# Binding a PadR family regulator, side chain by side chain

How can a small helical protein grip a surface that mixes oily and charged groups? This site on a PadR family transcriptional regulator from a Gemmatimonadota bacterium sets tyrosines and leucines among basic and acidic side chains. Covering nonpolar surface pays, but burying a polar group costs energy unless a partner replaces its water.

Target sequence: MADARPRSQNDDTAMKRDLDPQADRFIPLKPVVFGIMMSLAEQERHGYAILHDVRTRSEGRLKLETGPLYRHLKRLLDDRLVEETEGAERGESSDPRRRYYALTELGRSVLATEGQRLAQAVQHAQALGAIPT

Starting minibinder, 85 residues: GPSPLEAVEEMLREVQKVIKKEKALRPGFYLDMYYDFLAMLEEAEGDEEQRRRIERAARRQFAWAIRTIRRDARERARAKGLKRR

The two are predicted to dock like this:
């Protein structure tokens, strides 16, 4: 491993697989999934708050409905990109408990990786003069 | 006919029967869907046209949920590869 430059390149590939295969296997994100994860990057939220935030931030361009939201959340939970938190009111008045969701550390890494990919695409488009700087 | 709120309450009850029968995973999601629609109806208080639109959306989404629960249950049974005919 030594100067391991060849092994560092294998380890670079493996290290990118350690970080990038975990994140990389989820890239690219569907736009709506990126929106959900952006919403959770700001703060933990229950489902309706996510739905509202995604619709507002995209100015209605992302069509997210209640059922598909929970389908996306299920996949994000199963992939360990999102976790349920203990933010729900437990044992409080007659109000029902709501589940809150937050990004995991892996979820934040996936979101950051996708964000970098999108930023590079924007920079490329700017360099081509396709969009303003 | 039932109010949009009463309709959404009945939709939850129907989904809950399916959840129990099919042993759906993450049953709390469907309760959360219900509270999402309640919040939407509350925001549309006084706007009967919008409340009816919310009711129609809830009907589509809970119908979708029931189909999804049933499909997922069938897929779980097949994934086990275990049931002989």
């Amino acid at each position: 491993m030594a100067d391991a430059r060849p092994r560092s390149q294998n380890d670079d590939t493996a290290m990118k697989r350690d970080l990038d295969p975990q994140a990389d296997r989820f890239i690219p994100l569907k736009p709506v999934v990126f929106g959900i994860m952006m919403s959770l990057a700001e703060q933990e939220r229950h489902g309706y708050a996510i739905l509202h935030d995604v619709r507002t931030r995209s100015e209605g361009r992302l069509k997210l409905e209640t059922g598909p939201l929970y389908r996306h959340l299920k996949r994000l939970l199963d992939d360990r990109l999102v976790e349920e938190t203990e933010g729900a009111e437990r044992g409080e008045s007659s109000d029902p408990r709501r589940r809150y969701y937050a990004l995991t550390e892996l979820g934040r890494s996936v979101l950051a990786t996708e964000g970098q990919r999108l930023a590079q695409a924007v920079q490329h488009a700017q360099a081509l003069g396709a969009i303003p700087t | 006919g039932p109010s949009p709120l009463e309709a959404v309450e009945e939709m939850l009850r129907e989904v809950q029967k399916v959840i129990k029968k099919e042993k759906a995973l993450r049953p709390g999601f469907y309760l959360d869907m219900y509270y999402d629609f309640l919040a939407m109806l509350e925001e549309a208080e006084g706007d009967e046209e919008q409340r009816r639109r919310i009711e129609r959306a809830a009907r589509r989404q809970f119908a979708w949920a029931i189909r999804t629960i049933r499909r997922d249950a069938r897929e779980r049974a097949r994934a086990k590869g275990l049931k002989r005919r």

All structures and binding effects here are computed, not measured. Each variant makes substitutions in the incumbent, the best binder so far.

## 1. R26F and W64N

The binder's loop residue Arg26 lies against target Lys74 and Leu77 and forms salt bridges with Asp78 and Glu84. Trp64, in binder helix 3, touches target Gly67 and Arg71. Do R26F and W64N leave predicted binding unchanged?

Prediction: No, binding goes down sharply, and the starting design stays.

The variant cannot be placed reliably on the target. Lost salt bridges are a plausible cause, but this pair cannot apportion the blame.

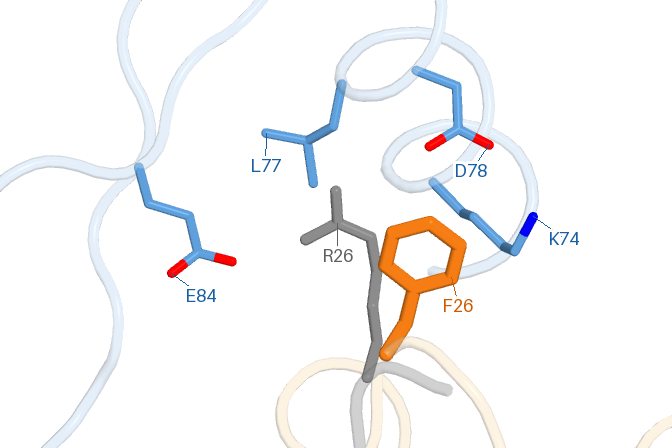
R26F overlaid on the earlier pose, with the old side chain gray, the new one orange, and target Lys74, Leu77, Asp78 and Glu84 blue. Throughout, dashed lines are the polar contacts of just the one model drawn; the text goes by what most predictions agree on, which may be fewer bonds.

## 2. A39D and W64N

Ala39, in binder helix 2, touches target Tyr48, while binder Trp64 meets target Gly67 and Arg71. What do A39D and W64N do to the modelled strength of the complex?

Prediction: Nothing notable. The incumbent stays.

Asp39 still touches target Tyr48 and pairs with Arg98, while Asn64 makes no lasting contact. Target Glu65 trades a hydrogen bond with binder Gln61 for a salt bridge with binder Arg60. Either Trp64 is dispensable here or the new charge pairs offset its loss.

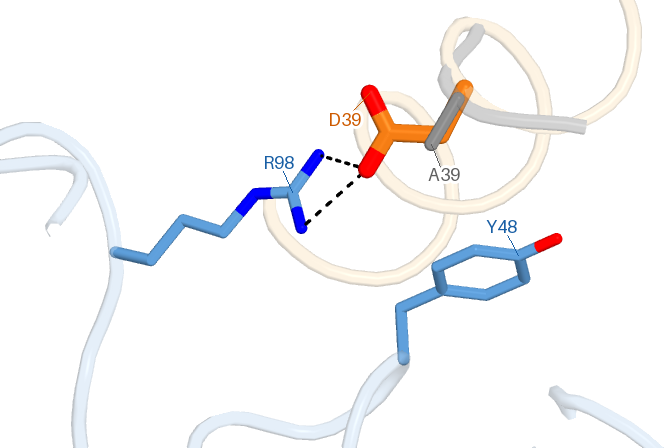
A39D beside target Tyr48 and Arg98.

## 3. Q61L

Gln61, in binder helix 3, hydrogen-bonds to target Glu65 and the Gly67 backbone. In what direction, if any, would Q61L move predicted binding?

Prediction: Steeply downward. The incumbent stays.

No dependable bound arrangement emerges. Leucine's side chain cannot make those hydrogen bonds, which may matter in this particular background, but the cause remains uncertain.

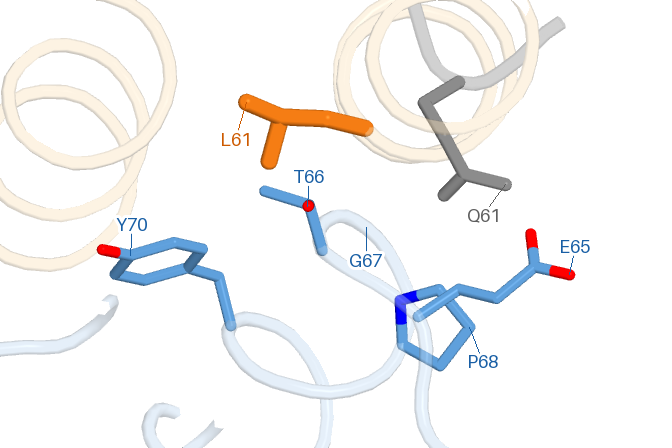
Q61L overlaid on the earlier pose, near target Glu65, Thr66 and Gly67.

## 4. Q61Y

Binder Gln61 again starts with its hydrogen bonds to target Glu65 and Gly67. What is your verdict on Q61Y: a help, a hindrance or neither for predicted binding?

Prediction: A large help. This variant becomes the incumbent.

Tyr61 rests against target Gly67, Pro68 and Arg71. Binder Phe29 also reaches target Leu73, although binder Arg26 loses its salt bridge to target Glu84. Glutamine's hydrogen bonds thus appear replaceable, here probably by a broad ring covering the target helix.

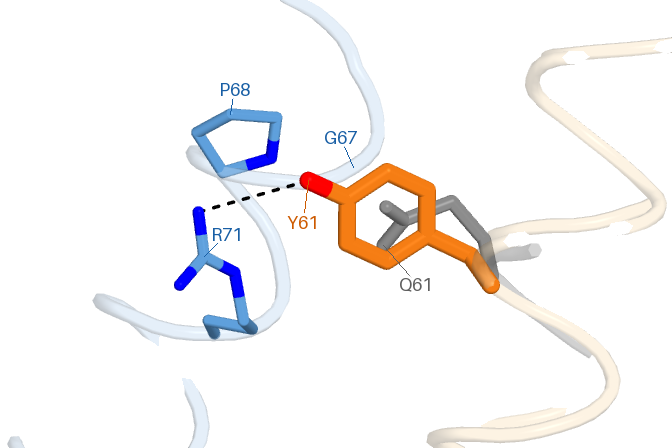
Q61Y with target Gly67, Pro68 and Arg71, the old binder overlaid on the new pose.

## 5. A7T and M33I

Ala7, in binder helix 1, has no regular target partner, while Met33, in helix 2, touches target Tyr70. How does predicted affinity change with A7T and M33I?

Prediction: It falls a long way. Neither substitution is kept.

Ile33 touches target Thr66 and Tyr70, Thr7 stays off the interface, and binder Tyr61 loses target Pro68. These contacts hardly explain so large a drop. Both new residues branch at the beta carbon, which might destabilize their helices.

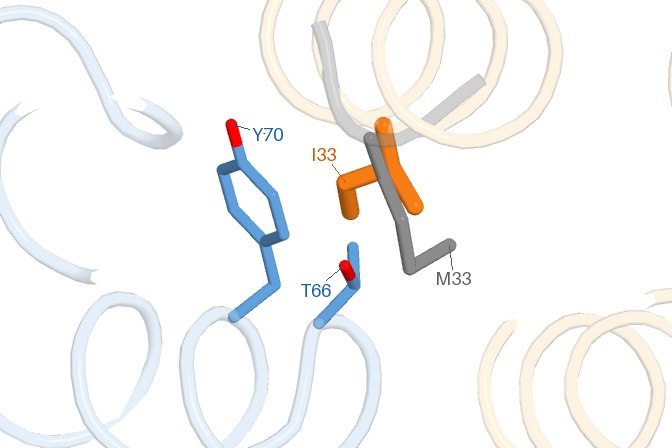
M33I beside target Thr66 and Tyr70.

## 6. F29W

Phe29, in binder helix 2, nestles among target Tyr70, Leu73, Lys74, Leu77 and Tyr101. Does F29W leave predicted binding unchanged?

Prediction: No, binding goes down. Phe29 stays.

Trp29 retains packing only with target Lys74, adding a backbone hydrogen bond to Tyr101. Binder Arg26 loses its hold on target Leu77 and Asp78. The larger ring probably fits this pocket poorly and disturbs the neighbouring loop.

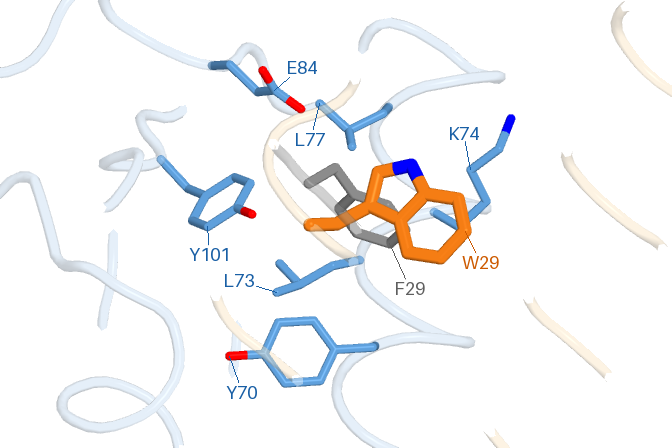
F29W among target Tyr70, Leu73, Lys74, Leu77 and Tyr101.

## 7. M33I and D36S

Binder Met33 touches target Tyr70. Asp36, a helical turn away, contacts target Tyr48, hydrogen-bonds to Tyr70 and pairs with Arg98. What do M33I and D36S do to the modelled strength of the complex?

Prediction: Nothing notable. The incumbent stays.

Ile33 adds target Thr66, and Ser36 hydrogen-bonds to target Arg98. Binder Tyr61 leaves its former partners for target Tyr70. Both substitutions could be neutral, or their effects could cancel.

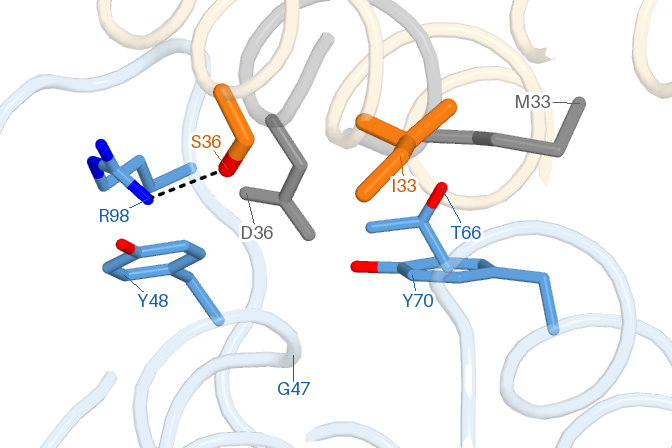
D36S and M33I near target Tyr48, Thr66, Tyr70 and Arg98.

## 8. D32V and A39Y

Asp32, in binder helix 2, touches target Tyr70 and hydrogen-bonds to Tyr101 and the Arg99 backbone. Binder Ala39 only grazes target Arg98. Which way, if any, would D32V and A39Y move predicted binding?

Prediction: Far downward. Neither is kept.

Val32 touches only target Tyr70, and Tyr39 meets target Tyr48. Losing aspartate's hydrogen bonds is a likely cost, though the bulky tyrosine may contribute.

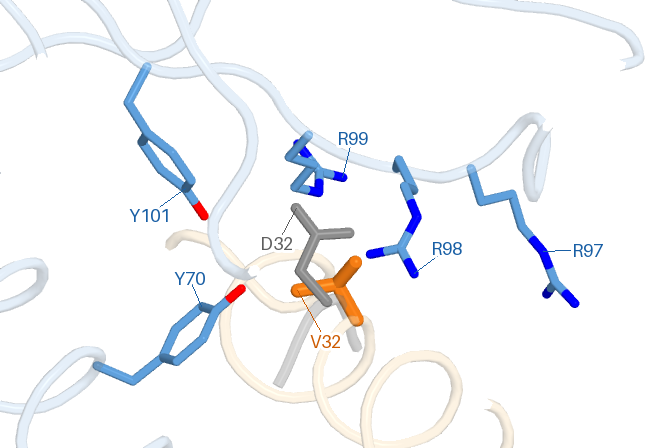
D32V near target Tyr70, Arg98, Arg99 and Tyr101.

## 9. F29A and D72Q

Binder Phe29 fills the pocket around target Leu73 and Leu77, and Asp72, in binder helix 3, pairs with target Lys74. Are F29A and D72Q together a help, a hindrance or neither for predicted binding?

Prediction: A severe hindrance. The incumbent stays.

No convincing complex is obtained. Alanine would leave the pocket largely empty and glutamine would remove a salt bridge, so either could be responsible.

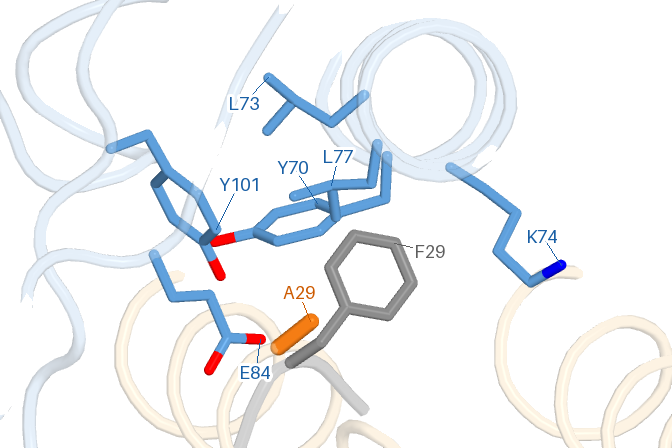
F29A overlaid on the earlier pose, among target Tyr70, Leu73, Leu77 and Tyr101.

## 10. D36S and K80S

Binder Asp36 engages target Tyr48, Tyr70 and Arg98, while Lys80, in binder helix 3, has no steady partner on the target. How does predicted affinity change with D36S and K80S?

Prediction: It rises. Both join Tyr61 in the new incumbent.

Ser36 hydrogen-bonds to target Tyr70 and Arg98, while Ser80 stays off the interface. Binder Asp32 releases target Arg99 and gains hydrogen bonds to Tyr70 and the Gly47 backbone. A smaller residue at 36 may let this polar network settle, although no variant isolates D36S.

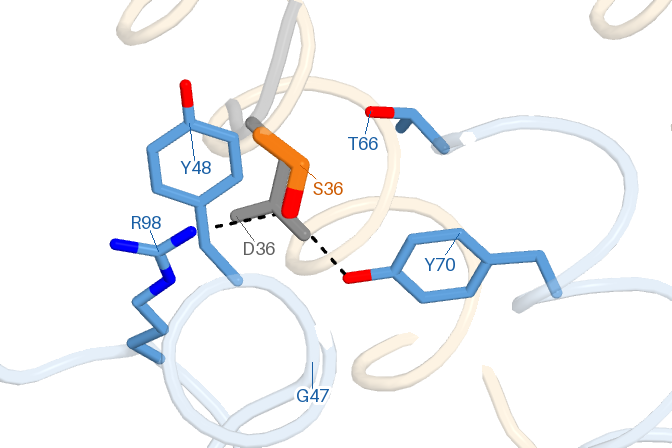
D36S near target Gly47, Tyr48, Tyr70 and Arg98.

## 11. L12W and Y61L

Leu12, in binder helix 1, makes no lasting target contact. Binder Tyr61 covers target Gly67, Pro68 and Arg71. Do L12W and Y61L leave predicted binding unchanged?

Prediction: No, binding goes up. Both are carried forward.

Leu61 lies against target Thr66, Gly67 and Tyr70, and binder Ser36 gains a hydrogen bond to the target's Tyr48 backbone. Leucine at 61 fares badly in variant 3, so context evidently matters. The serines now present may make the difference, or Trp12, still off the interface, may act through the binder's fold.

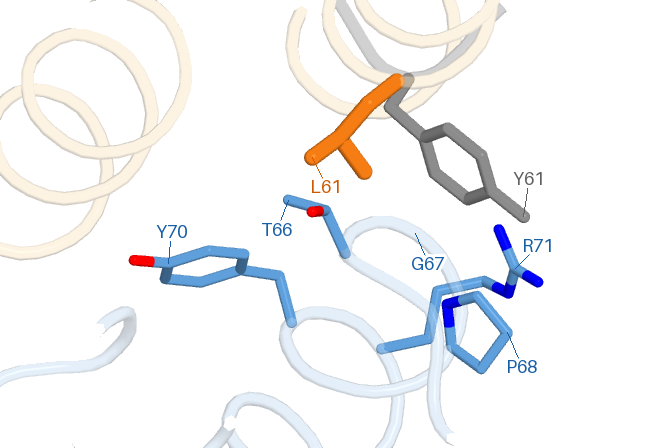
Y61L near target Thr66, Gly67, Pro68, Tyr70 and Arg71.

## 12. T68E

Thr68, in binder helix 3, leans on target Lys74. What does T68E do to the modelled strength of the complex?

Prediction: Weakens it greatly. Thr68 stays.

Despite the nearby lysine, Glu68 finds no stable partner, and binder Arg26 loses a hydrogen bond to the target's Leu77 backbone. The longer side chain probably sacrifices packing without positioning its charge usefully.

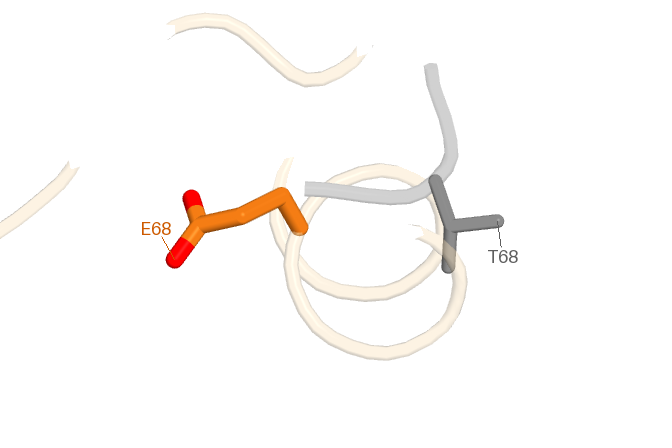
T68E, with the old binder overlaid on the new pose and no target residue near enough to draw.

## 13. F37E and E43Q

In binder helix 2, Phe37 touches target Thr66, and binder Glu43 hydrogen-bonds to target Tyr48. In what direction, if any, would F37E and E43Q move predicted binding?

Prediction: It stays about where it is. Neither is kept.

Glu37 keeps contact with target Thr66 and adds a hydrogen bond to it, while Gln43 merely brushes target Tyr48. The gain may balance the loss, or both may matter little.

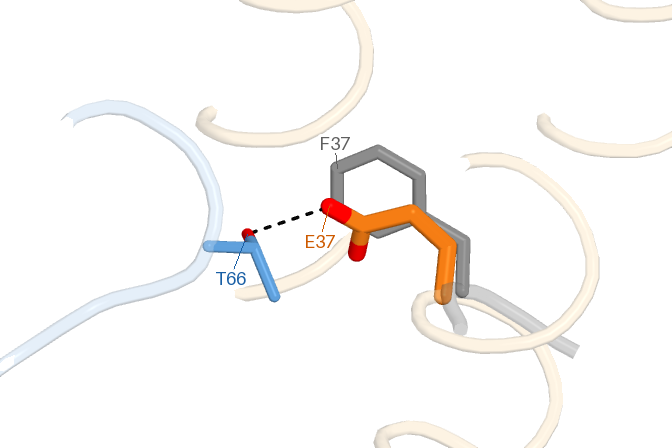
F37E beside target Thr66.

## 14. D32S

Binder Asp32 now hydrogen-bonds to target Tyr70, Tyr101 and the Gly47 backbone, and forms a salt bridge with Arg98. What is your verdict on D32S: a help, a hindrance or neither for predicted binding?

Prediction: A major hindrance. Asp32 stays.

The variant has no trustworthy placement on the target. Short, neutral serine presumably cannot sustain the carboxylate's network, an explanation that also fits valine in variant 8.

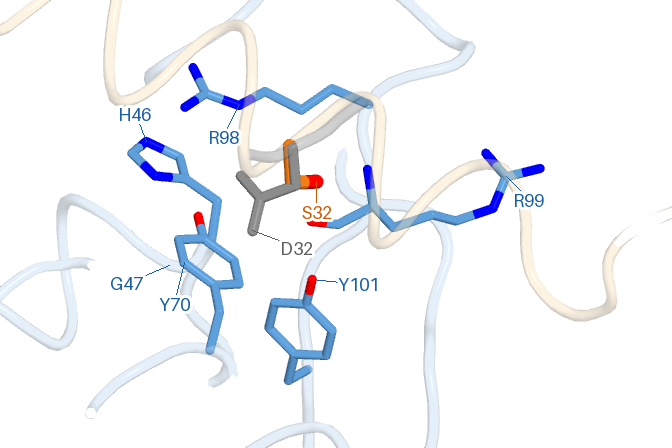
D32S overlaid on the earlier pose, near target Gly47, Tyr70, Arg98 and Tyr101.

## 15. L31Y and M33V

Leu31 and Met33, in binder helix 2, touch target Arg97 and Tyr70 respectively. How does predicted affinity change with L31Y and M33V?

Prediction: It holds roughly steady. The incumbent stays.

Tyr31 reaches target Asp95 and hydrogen-bonds to Arg97, perhaps only replacing bonds to water. Val33 still meets target Tyr70, suggesting that beta branching at 33 is not enough to explain variant 5.

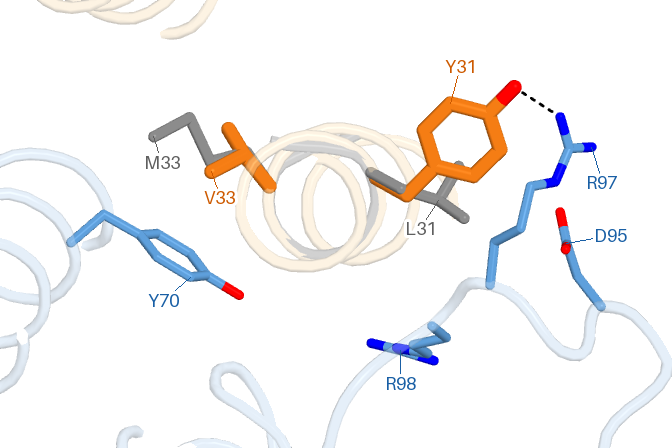
L31Y and M33V near target Tyr70, Asp95, Arg97 and Arg98.

## 16. L31F

Binder Leu31 rests on Arg97 in a target loop. Does L31F leave predicted binding unchanged?

Prediction: Yes, essentially unchanged. Leu31 stays.

Phe31 lies against the same arginine. This position seems to accept either an aliphatic or an aromatic side chain.

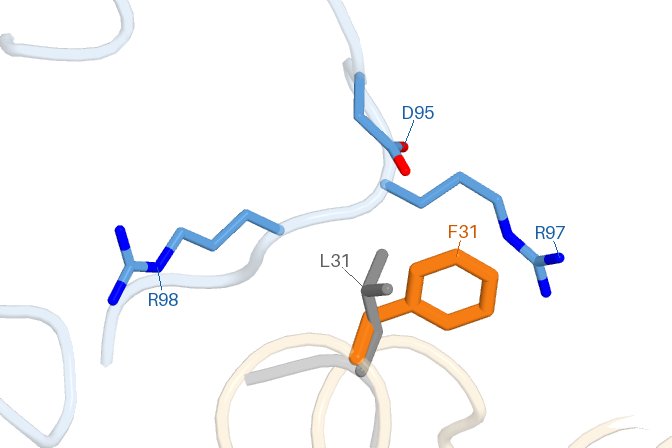
L31F near target Asp95, Arg97 and Arg98.

## 17. F29E and E43A

Binder Phe29 sits among target Tyr70, Leu73, Lys74, Leu77 and Tyr101, and binder Glu43 hydrogen-bonds to target Tyr48. What do F29E and E43A do to the modelled strength of the complex?

Prediction: Weaken it severely. Neither is kept.

Glu29 abandons the pocket packing and, despite a backbone hydrogen bond to target Glu84, brings like charges together there. Ala43 loses contact, and binder Asp32 loses bonds to target Arg98 and Tyr101. The vacated pocket probably dominates, though E43A may contribute.

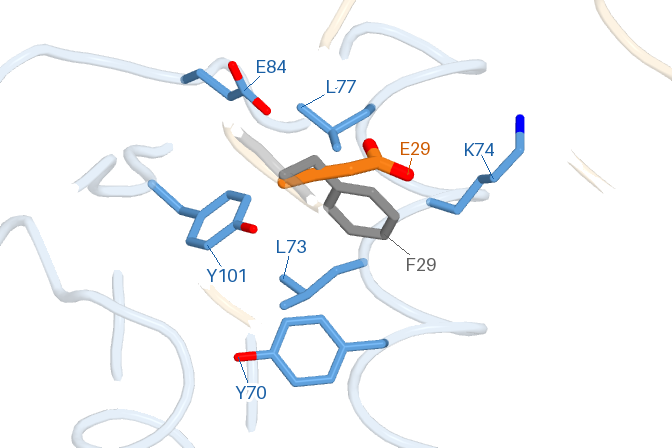
F29E near target Tyr70, Leu73, Leu77, Glu84 and Tyr101.

## What this target wants from a binder

The best design overall is variant 11, predicted to bind far better than the start. It differs from the start by L12W, D36S, Q61L and K80S, and its interface is modelled with confidence.

Final sequence: GPSPLEAVEEMWREVQKVIKKEKALRPGFYLDMYYSFLAMLEEAEGDEEQRRRIERAARRLFAWAIRTIRRDARERARASGLKRR

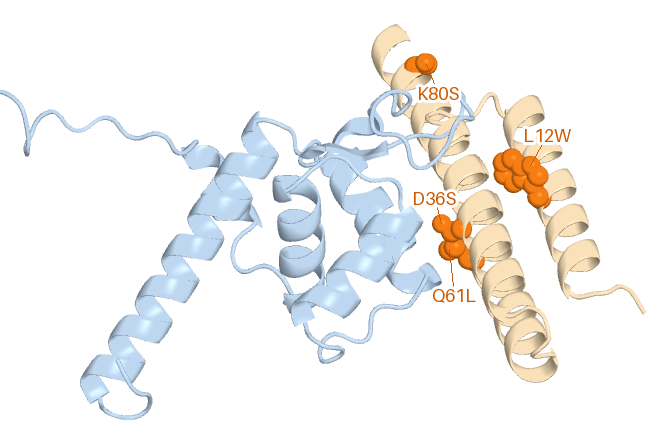
The final complex, with the target pale blue, the binder pale orange and side chains differing from the start as orange spheres.

The predictions favor two anchors on binder helix 2: phenylalanine at 29, sized for the pocket around target Leu73 and Leu77, and aspartate at 32, linking target Gly47, Tyr70, Arg98 and Tyr101. A small polar serine at 36 appears to complement them.

On binder helix 3, they favor threonine at 68 and a packing side chain at 61: tyrosine in the starting background, or leucine alongside Trp12, Ser36 and Ser80. Binder Arg26 and Asp72 form salt bridges with target Asp78 and Lys74 that seem worth keeping, though neither is tested alone. Binder position 31 looks permissive, as do 37 and 43 on weaker evidence.

The predictions argue against enlarging, shrinking or charging binder Phe29, removing the carboxylate at 32, and placing glutamate at 68 merely because a target lysine is near.